The target is a TRAM domain-containing protein from Natrialba, possibly a single domain of it, and the binder is a 126-residue nanobody.

Target sequence: MTAIRDELAIAVGVGDRFCVEVAQCEGTLVATHPREGSPLDIAVVEGIDQLEGVPATPVEVEIEPRIVEDYVVGRLVAVDCSTPDLP

Starting nanobody: DVQLVESGGGLVQAGGSLRLSCAASGFTFSKYAMYWGRQAPGKGREWVSGISASGSRTAYASSVKGRFTISRDNAKNTLYLQMNNLKPEDTALYYCVKLLPESLDPGSDDNNGEYWGQGTQVTVSS

Predicted complex (target, then binder):
Amino acid sequence: MTAIRDELAIAVGVGDRFCVEVAQCEGTLVATHPREGSPLDIAVVEGIDQLEGVPATPVEVEIEPRIVEDYVVGRLVAVDCSTPDLP
Amino acid sequence: DVQLVESGGGLVQAGGSLRLSCAASGFTFSKYAMYWGRQAPGKGREWVSGISASGSRTAYASSVKGRFTISRDNAKNTLYLQMNNLKPEDTALYYCVKLLPESLDPGSDDNNGEYWGQGTQVTVSS
Repeated sequence: MTAIRDELAIAVGVGDRFCVEVAQCEGTLVATHPREGSPLDIAVVEGIDQLEGVPATPVEVEIEPRIVEDYVVGRLVAVDCSTPDLP
Repeated sequence: DVQLVESGGGLVQAGGSLRLSCAASGFTFSKYAMYWGRQAPGKGREWVSGISASGSRTAYASSVKGRFTISRDNAKNTLYLQMNNLKPEDTALYYCVKLLPESLDPGSDDNNGEYWGQGTQVTVSS
């Protein structure tokens, strides 16, 4: 275990939930990470089986302890959350 | 094979500046976030900065924010760290890092691997 992996997990907010706007990028739902201190944006690739297209309103995602290339993985936990969680 | 070669370290007086470079090979550099870490004598490895694959997002440890600037040139497969207003506490071996594509969960498998170079020494005199 290295301090870099631990600090990265903290920086991206592993286990925390965020209300984010998503867009489709190359077939993947992505969201700008609302934490300025995160070096990675979010790929929302889990929990999305029931979606019909790109959500028009913000969604709640939980950050998973996993990175895919340039994204931290997010799991969809709710659609239509109350407000975007911007700093 | 993944290779990371750091350069640009040296001896500098407090308040001075250095620019570190990391030449990367053996992987598609432009697809991966990259990181700088450092290790001071008698201390564990410390995260310094990270940058997204495109360079659009950057992050810094609180101890260096405002003084250090991470950047990358994907056409040259090179990562940079501009260090300004250096302090004696910045004295360390600095290395660039590519993480293996694996879990961030500290309780997961023992595959905690990361690629990092041999490092470049930065020594800041008071």

The site combines the target's N-terminal region, helical at Glu7 and Leu8, the loop around His33 to Asp41, and a short strand, Arg66 to Val68, followed by Glu69 and Asp70. Numbering runs sequentially along each chain, without an antibody scheme. All structures here are modeled, so every effect on binding is a prediction. Each design is built on and compared with the reference, the best design so far, initially the starting nanobody.

## Design 1: CDR2 and CDR3

With Ser54Thr, Leu104Arg and Asp105Gly, predicted binding is essentially unchanged. Leu104 had rested against target Ala9, Pro65 and Ile67, and Asp105 against Pro65; none of the new residues holds a contact. Fresh contacts, from Glu102 to target Arg66 and Trp116 to target Ile4, may compensate. The reference stays.

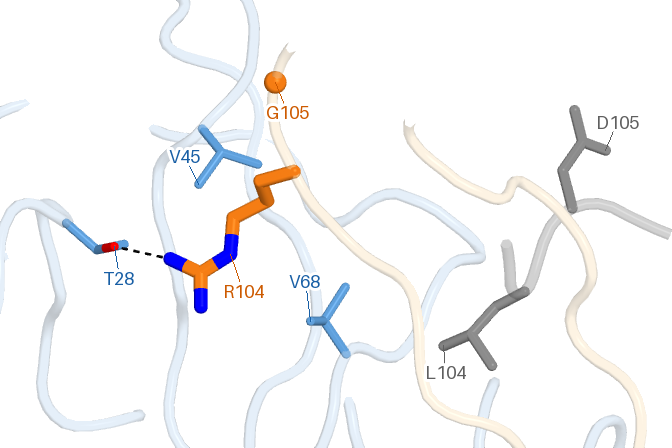
Leu104Arg and Asp105Gly near target Thr28, Val45 and Val68, with the old binder overlaid on the new pose (old side chains gray, new orange, target blue). Here and below, any dashes link polar atoms that lie close in one sampled model; some don't hold up in repeat predictions, and the text doesn't count them.

## Design 2: all three CDRs

Tyr35Phe, Arg57Tyr, Glu102Gly and Asp105Ile are predicted to impair binding, and no reliable pose emerges. In the reference, CDR2's Arg57 hydrogen-bonds to the target backbone at His33, Arg35 and Ser38 and forms a salt bridge with Asp41. Tyrosine cannot reproduce that network, a plausible cause among the four changes.

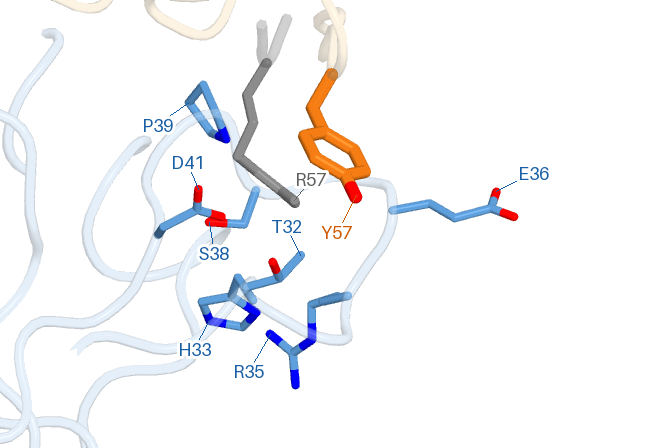
Arg57Tyr beside target His33, Arg35, Ser38 and Asp41.

## Design 3: positions 57, 97 and 113

Arg57Gly, Val97Ala and Gly113Glu are computed to be strongly unfavorable, leaving the pose uncertain. Glycine removes the whole side chain that engages the target loop. Gly113's backbone hydrogen bond to target Arg5 may also suffer.

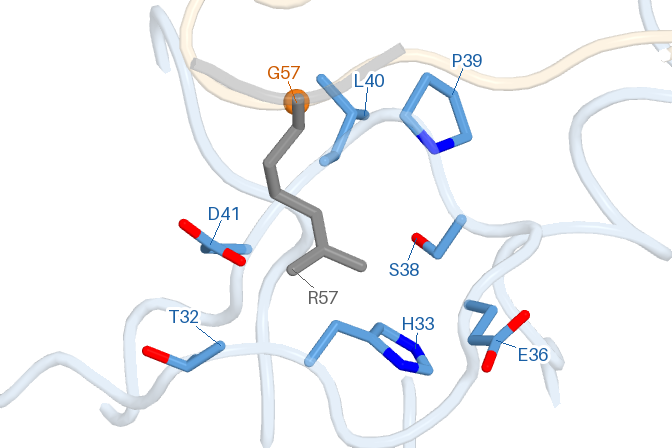
Arg57Gly beside target His33, Ser38, Pro39 and Asp41.

## Design 4: positions 57 and 99

Predicted binding is greatly reduced by Arg57Lys with Leu99Glu, and the model cannot place the binder reliably. Lysine keeps the charge but lacks arginine's flat guanidinium group, which can reach several acceptors at once. Leu99, previously against target Arg5, changes too, so the cause is not isolated.

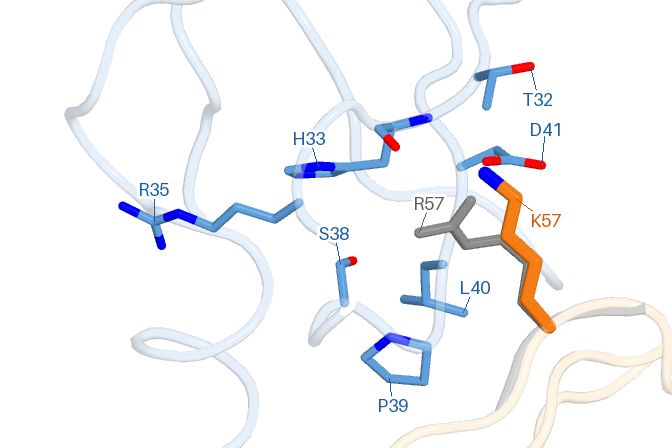
Arg57Lys laid onto the earlier pose, near target His33, Arg35, Ser38 and Asp41.

## Design 5: positions 33, 57 and 102

Ala33Tyr, Arg57Tyr and Glu102Asp are predicted to destabilize the complex severely, with no trustworthy pose. Besides losing the arginine, this design puts a large ring where Ala33 just grazes target Leu40, Glu69 and Asp70, and may crowd them.

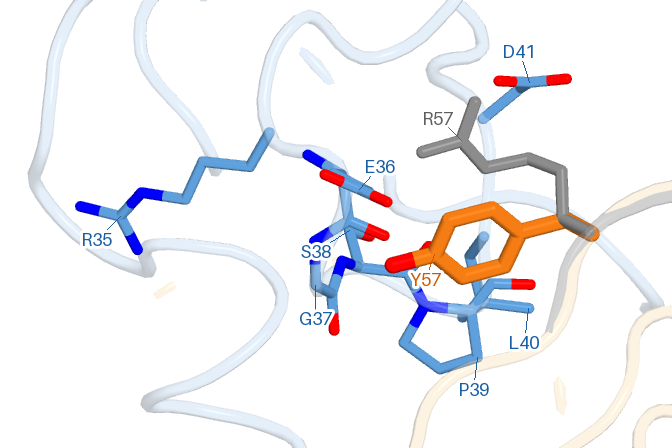
Arg57Tyr laid onto the earlier pose, near target Arg35, Ser38, Pro39 and Asp41.

## Design 6: within CDR3

Leu100Asp, Pro101Gly and Leu104Phe are predicted to improve binding, and this becomes the reference. Asp100 hydrogen-bonds to the backbone of target Glu69. Gly101, which has the amide hydrogen proline lacks, pairs backbone to backbone with target Ile67. Phe104 covers the leucine's hydrophobic patch and extends to target Leu8 and Val14. Any of these could contribute.

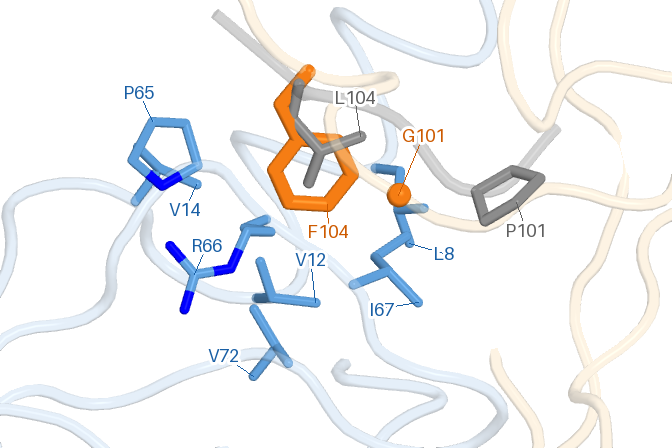
Leu104Phe and Pro101Gly with target Leu8, Val14, Pro65 and Ile67.

## Design 7: positions 32, 58, 97 and 101

Tyr32Asn, Thr58Tyr, Val97His and Gly101Leu sharply reduce predicted binding, and the pose is unresolved. Tyr32 had leaned on target Glu69 and Val97 on target Ile4. A leucine at 101 may also obstruct the close backbone approach to target Ile67.

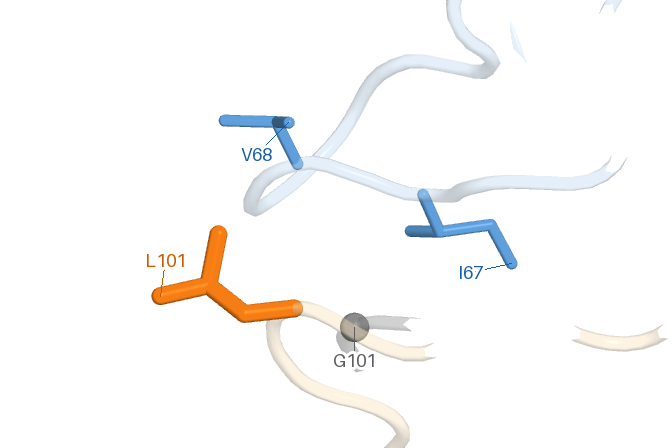
Gly101Leu beside target Ile67 and Val68.

## Design 8: positions 52, 107 and 114

Ser52Asp, Gly107Leu and Glu114Asp are computed to be unfavorable, and the binder adopts a different pose. Leu107 does reach the hydrophobic patch around target Leu8 and Ile67. However, Asp114 trades the salt bridge to target Arg5 for contacts with Ala3 and Ile4. Asp52 loses serine's light contact with target Pro39 and Asp70, perhaps through repulsion from the latter.

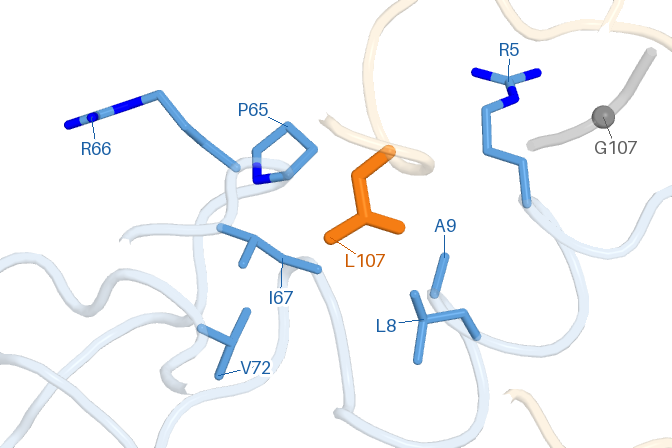
Gly107Leu with target Leu8, Ala9, Pro65 and Ile67, the old binder overlaid on the new pose.

## Design 9: CDR1 and CDR3

Lys31Arg and Asp105Tyr leave predicted binding about level. Arg31 lies against target Glu69 as the lysine did, and Tyr105 merely firms up a faint contact with target Pro65. Design 6 remains the reference.

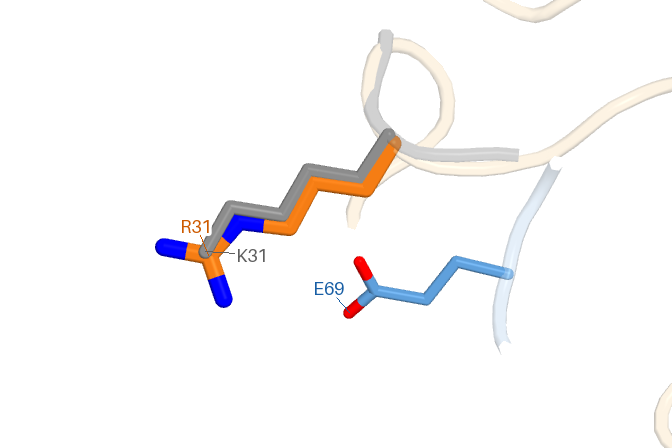
Lys31Arg beside target Glu69.

## Design 10: positions 31, 102, 105 and 106

Lys31Arg, Glu102Ile, Asp105Tyr and Pro106Leu are predicted to stabilize the complex, and all four are carried forward. Given design 9, the gain appears to need Ile102, Leu106 or both. Ile102 only brushes target Val68, so Leu106 is the likelier contributor: where proline made no lasting contact, it nestles against target Leu8, Ala9, Pro65 and Ile67 and pairs with the Pro65 backbone. Arg31 now forms a salt bridge with target Glu69, and Tyr105's backbone hydrogen-bonds to target Arg5.

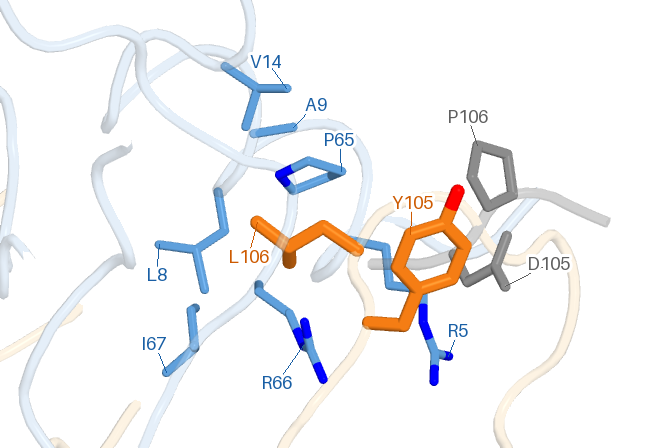
Pro106Leu and Asp105Tyr with target Arg5, Leu8, Pro65 and Ile67, the old binder overlaid on the new pose.

## Design 11: positions 31 and 114

Arg31Asn with Glu114Arg is predicted to impair binding badly. The salt bridges to target Glu69 and Arg5 both disappear. Arg114 also brings positive charge close to target Arg5, which loses its hydrogen bonds to Tyr105 and Asn112. Repulsion probably adds to the cost.

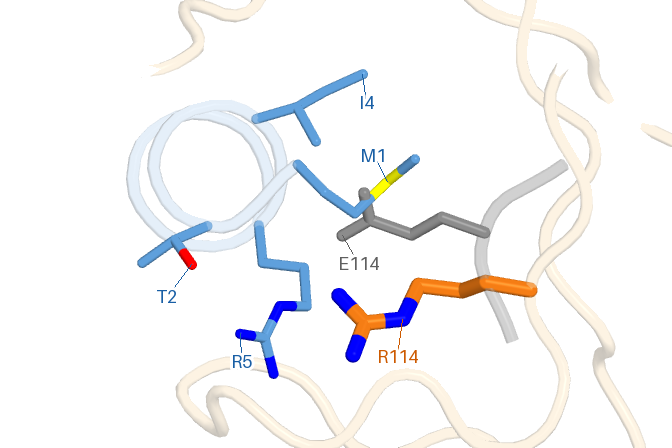
Glu114Arg near target Ile4 and Arg5.

## Design 12: CDR1 and CDR2

For Arg31His, Gly50His, Arg57Lys and Ala59Thr, predicted binding is heavily reduced, and no dependable pose is found. The arginines that paired with target Glu69 and Asp41 are both gone, and positions 50 and 59 add bulk beside target Pro39.

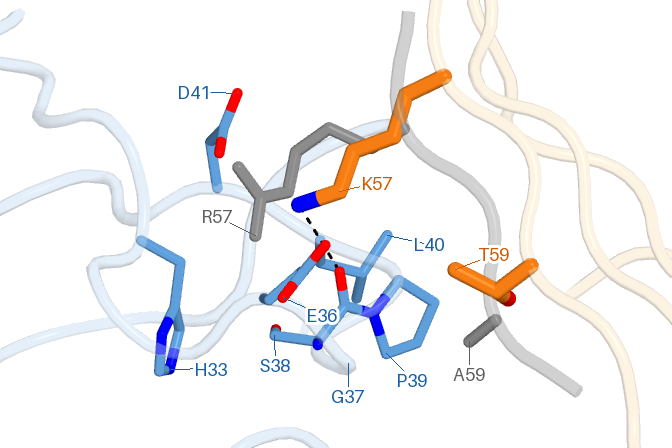
Arg57Lys and Ala59Thr near target His33, Ser38, Pro39 and Asp41.

## Design 13: positions 57, 97, 111 and 114

Arg57Leu, Val97Ile, Asn111Lys and Glu114Met are computed to be highly unfavorable. Leu57 still touches target Pro39 and Leu40 but loses the hydrogen bonds and salt bridge, suggesting that nonpolar contact is not enough here. Ile97 stays against target Ile4, joined by Met114, while Lys111 makes no stable contact and salt bridges to target Arg5 vanish.

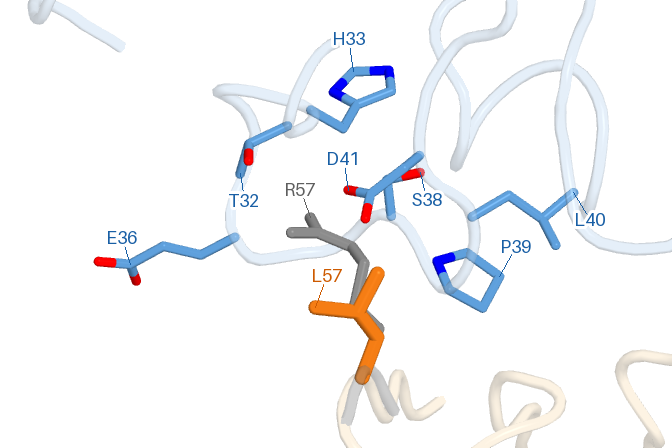
Arg57Leu beside target His33, Pro39, Leu40 and Asp41.

## Design 14: along CDR3

Phe104Asp, Tyr105Met and Asp110Trp are predicted to destabilize the complex. Positions 104 and 105 lose hold of target Arg5, Pro65 and Ile67, and Leu106 leaves target Leu8 and Ala9. Trp110 still meets target Arg5, without the salt bridge. The loop seems to peel off the hydrophobic patch.

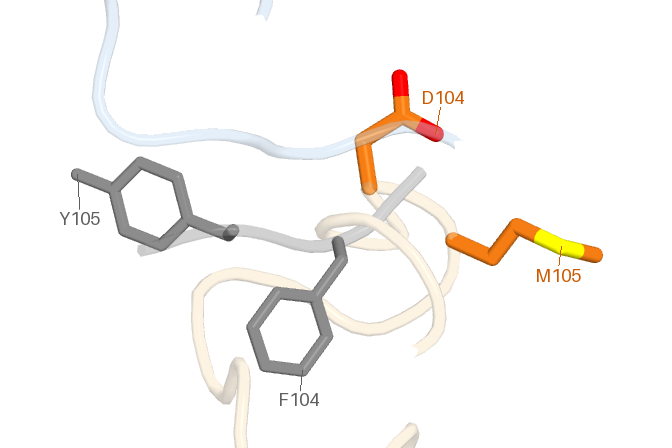
Tyr105Met and Phe104Asp, the old binder overlaid on the new pose, with no target residue close enough to draw.

## Design 15: positions 50, 101 and 106

With Gly50Ile, Gly101Val and Leu106Ile, predicted binding is reduced and the pose shifts. Ile50 reaches target Leu8, Pro39 and Leu40, but Tyr35 loses Leu8. Val101 gives up the backbone bond to target Glu69, and Ile106 leaves the hydrophobic patch. Branching next to the backbone may disfavor this loop conformation.

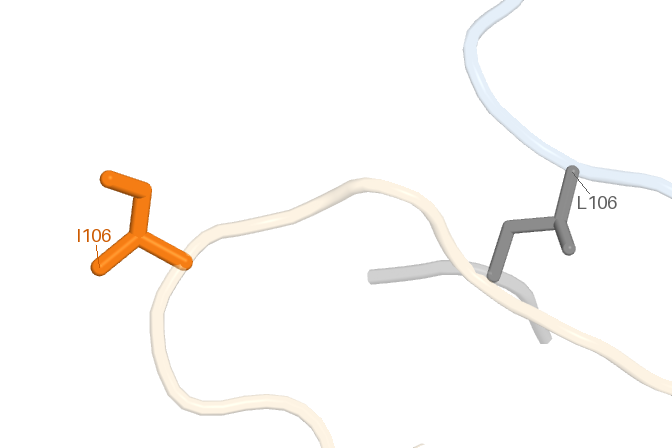
Leu106Ile, the old binder overlaid on the new pose, with no target residue within drawing range.

## Design 16: positions 103 and 114

Ser103Ile with Glu114Gly is computed to be favorable and becomes the reference. Ile103 exchanges serine's hydrogen bond to target Arg66 for packing along Pro65, Arg66 and Ile67. Gly114 makes no contact, so the salt bridge to target Arg5 is dispensable here. The pose shifts: Ala33 replaces Gly101 in pairing with the backbone of target Glu69, while framework Trp47 and Ser62 gain contacts with target Leu8 and Glu7, respectively. Neither substitution can be credited alone.

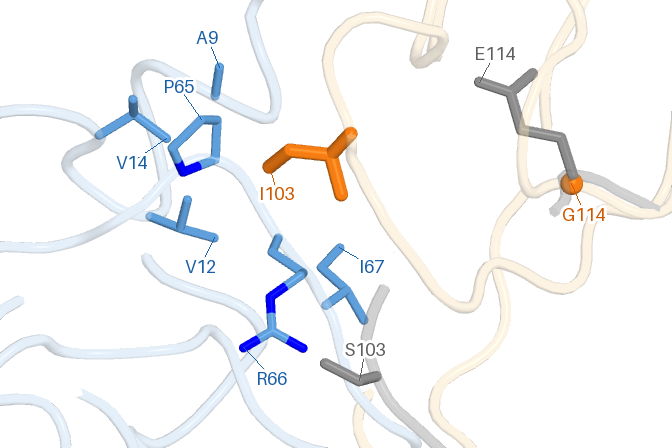
Ser103Ile and Glu114Gly with target Pro65, Arg66 and Ile67, the old binder overlaid on the new pose.

## Design 17: positions 33 and 106

Ala33His and Leu106Tyr are predicted to impair binding severely, and the pose becomes unreliable. Leu106 now only skims target Asp6, so suspicion falls on His33, whose ring may not fit where the backbone pairs with target Glu69.

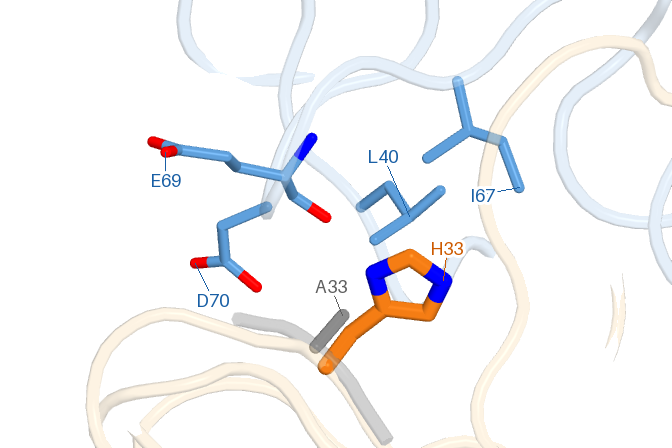
Ala33His near target Leu40, Ile67, Glu69 and Asp70.

## Design 18: positions 33 and 103

Predicted binding is much reduced by Ala33Gln with Ile103Gln, and the pose moves. Gln33 loses the backbone bond to target Glu69. Polar Gln103 leaves the target's Pro65 to Ile67 surface for Val68, and the new framework contacts with the helix go too. Added bulk at 33 and lost hydrophobicity at 103 probably both matter.

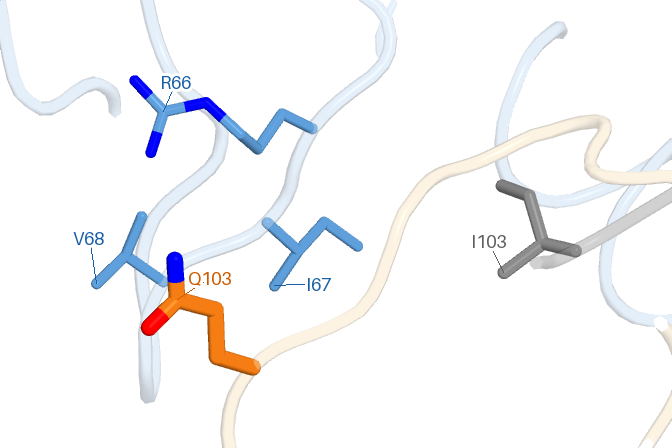
Ile103Gln near target Arg66, Ile67 and Val68, the old binder overlaid on the new pose.

## What the target wants

Design 16 is the best overall, with a confidently modeled interface and predicted binding greatly improved over the start.

Final nanobody: DVQLVESGGGLVQAGGSLRLSCAASGFTFSRYAMYWGRQAPGKGREWVSGISASGSRTAYASSVKGRFTISRDNAKNTLYLQMNNLKPEDTALYYCVKLDGIIFYLGSDDNNGGYWGQGTQVTVSS

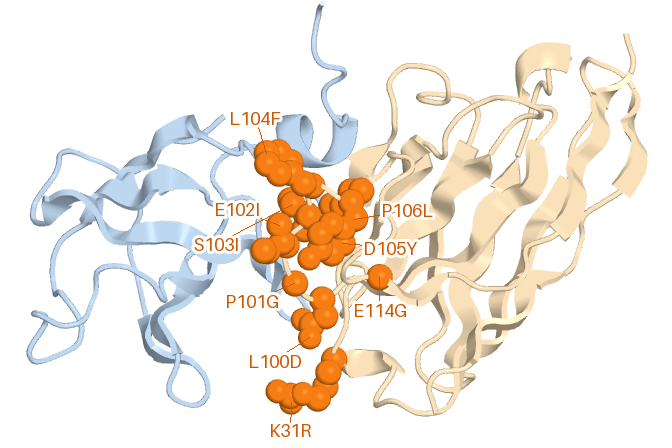
The final complex, target pale blue and binder pale orange, with side chains that differ from the start as orange spheres.

The predictions favor arginine at binder position 57, bonded to the target's loop backbone and Asp41. Every design replacing it fares worse, though each carries other substitutions. They also favor a positive residue at 31, where arginine pairs with target Glu26 and Glu69.

Along the target's Ile67 to Asp70 stretch, they favor backbone hydrogen bonds, supplied by small residues (Ala33, Ala53, Gly101) and the Asp100 side chain. The patch around target Pro65 and Ile67 suits a hydrophobic CDR3 side chain, supplied in turn by positions 104, 106 and finally 103. Aromatic Tyr35 and Trp47 cover target Leu8, and Ser62 hydrogen-bonds to target Glu7.

The models argue against bulk at 33 or 101, a polar replacement for Ile103, and positive charge at 114 near target Arg5.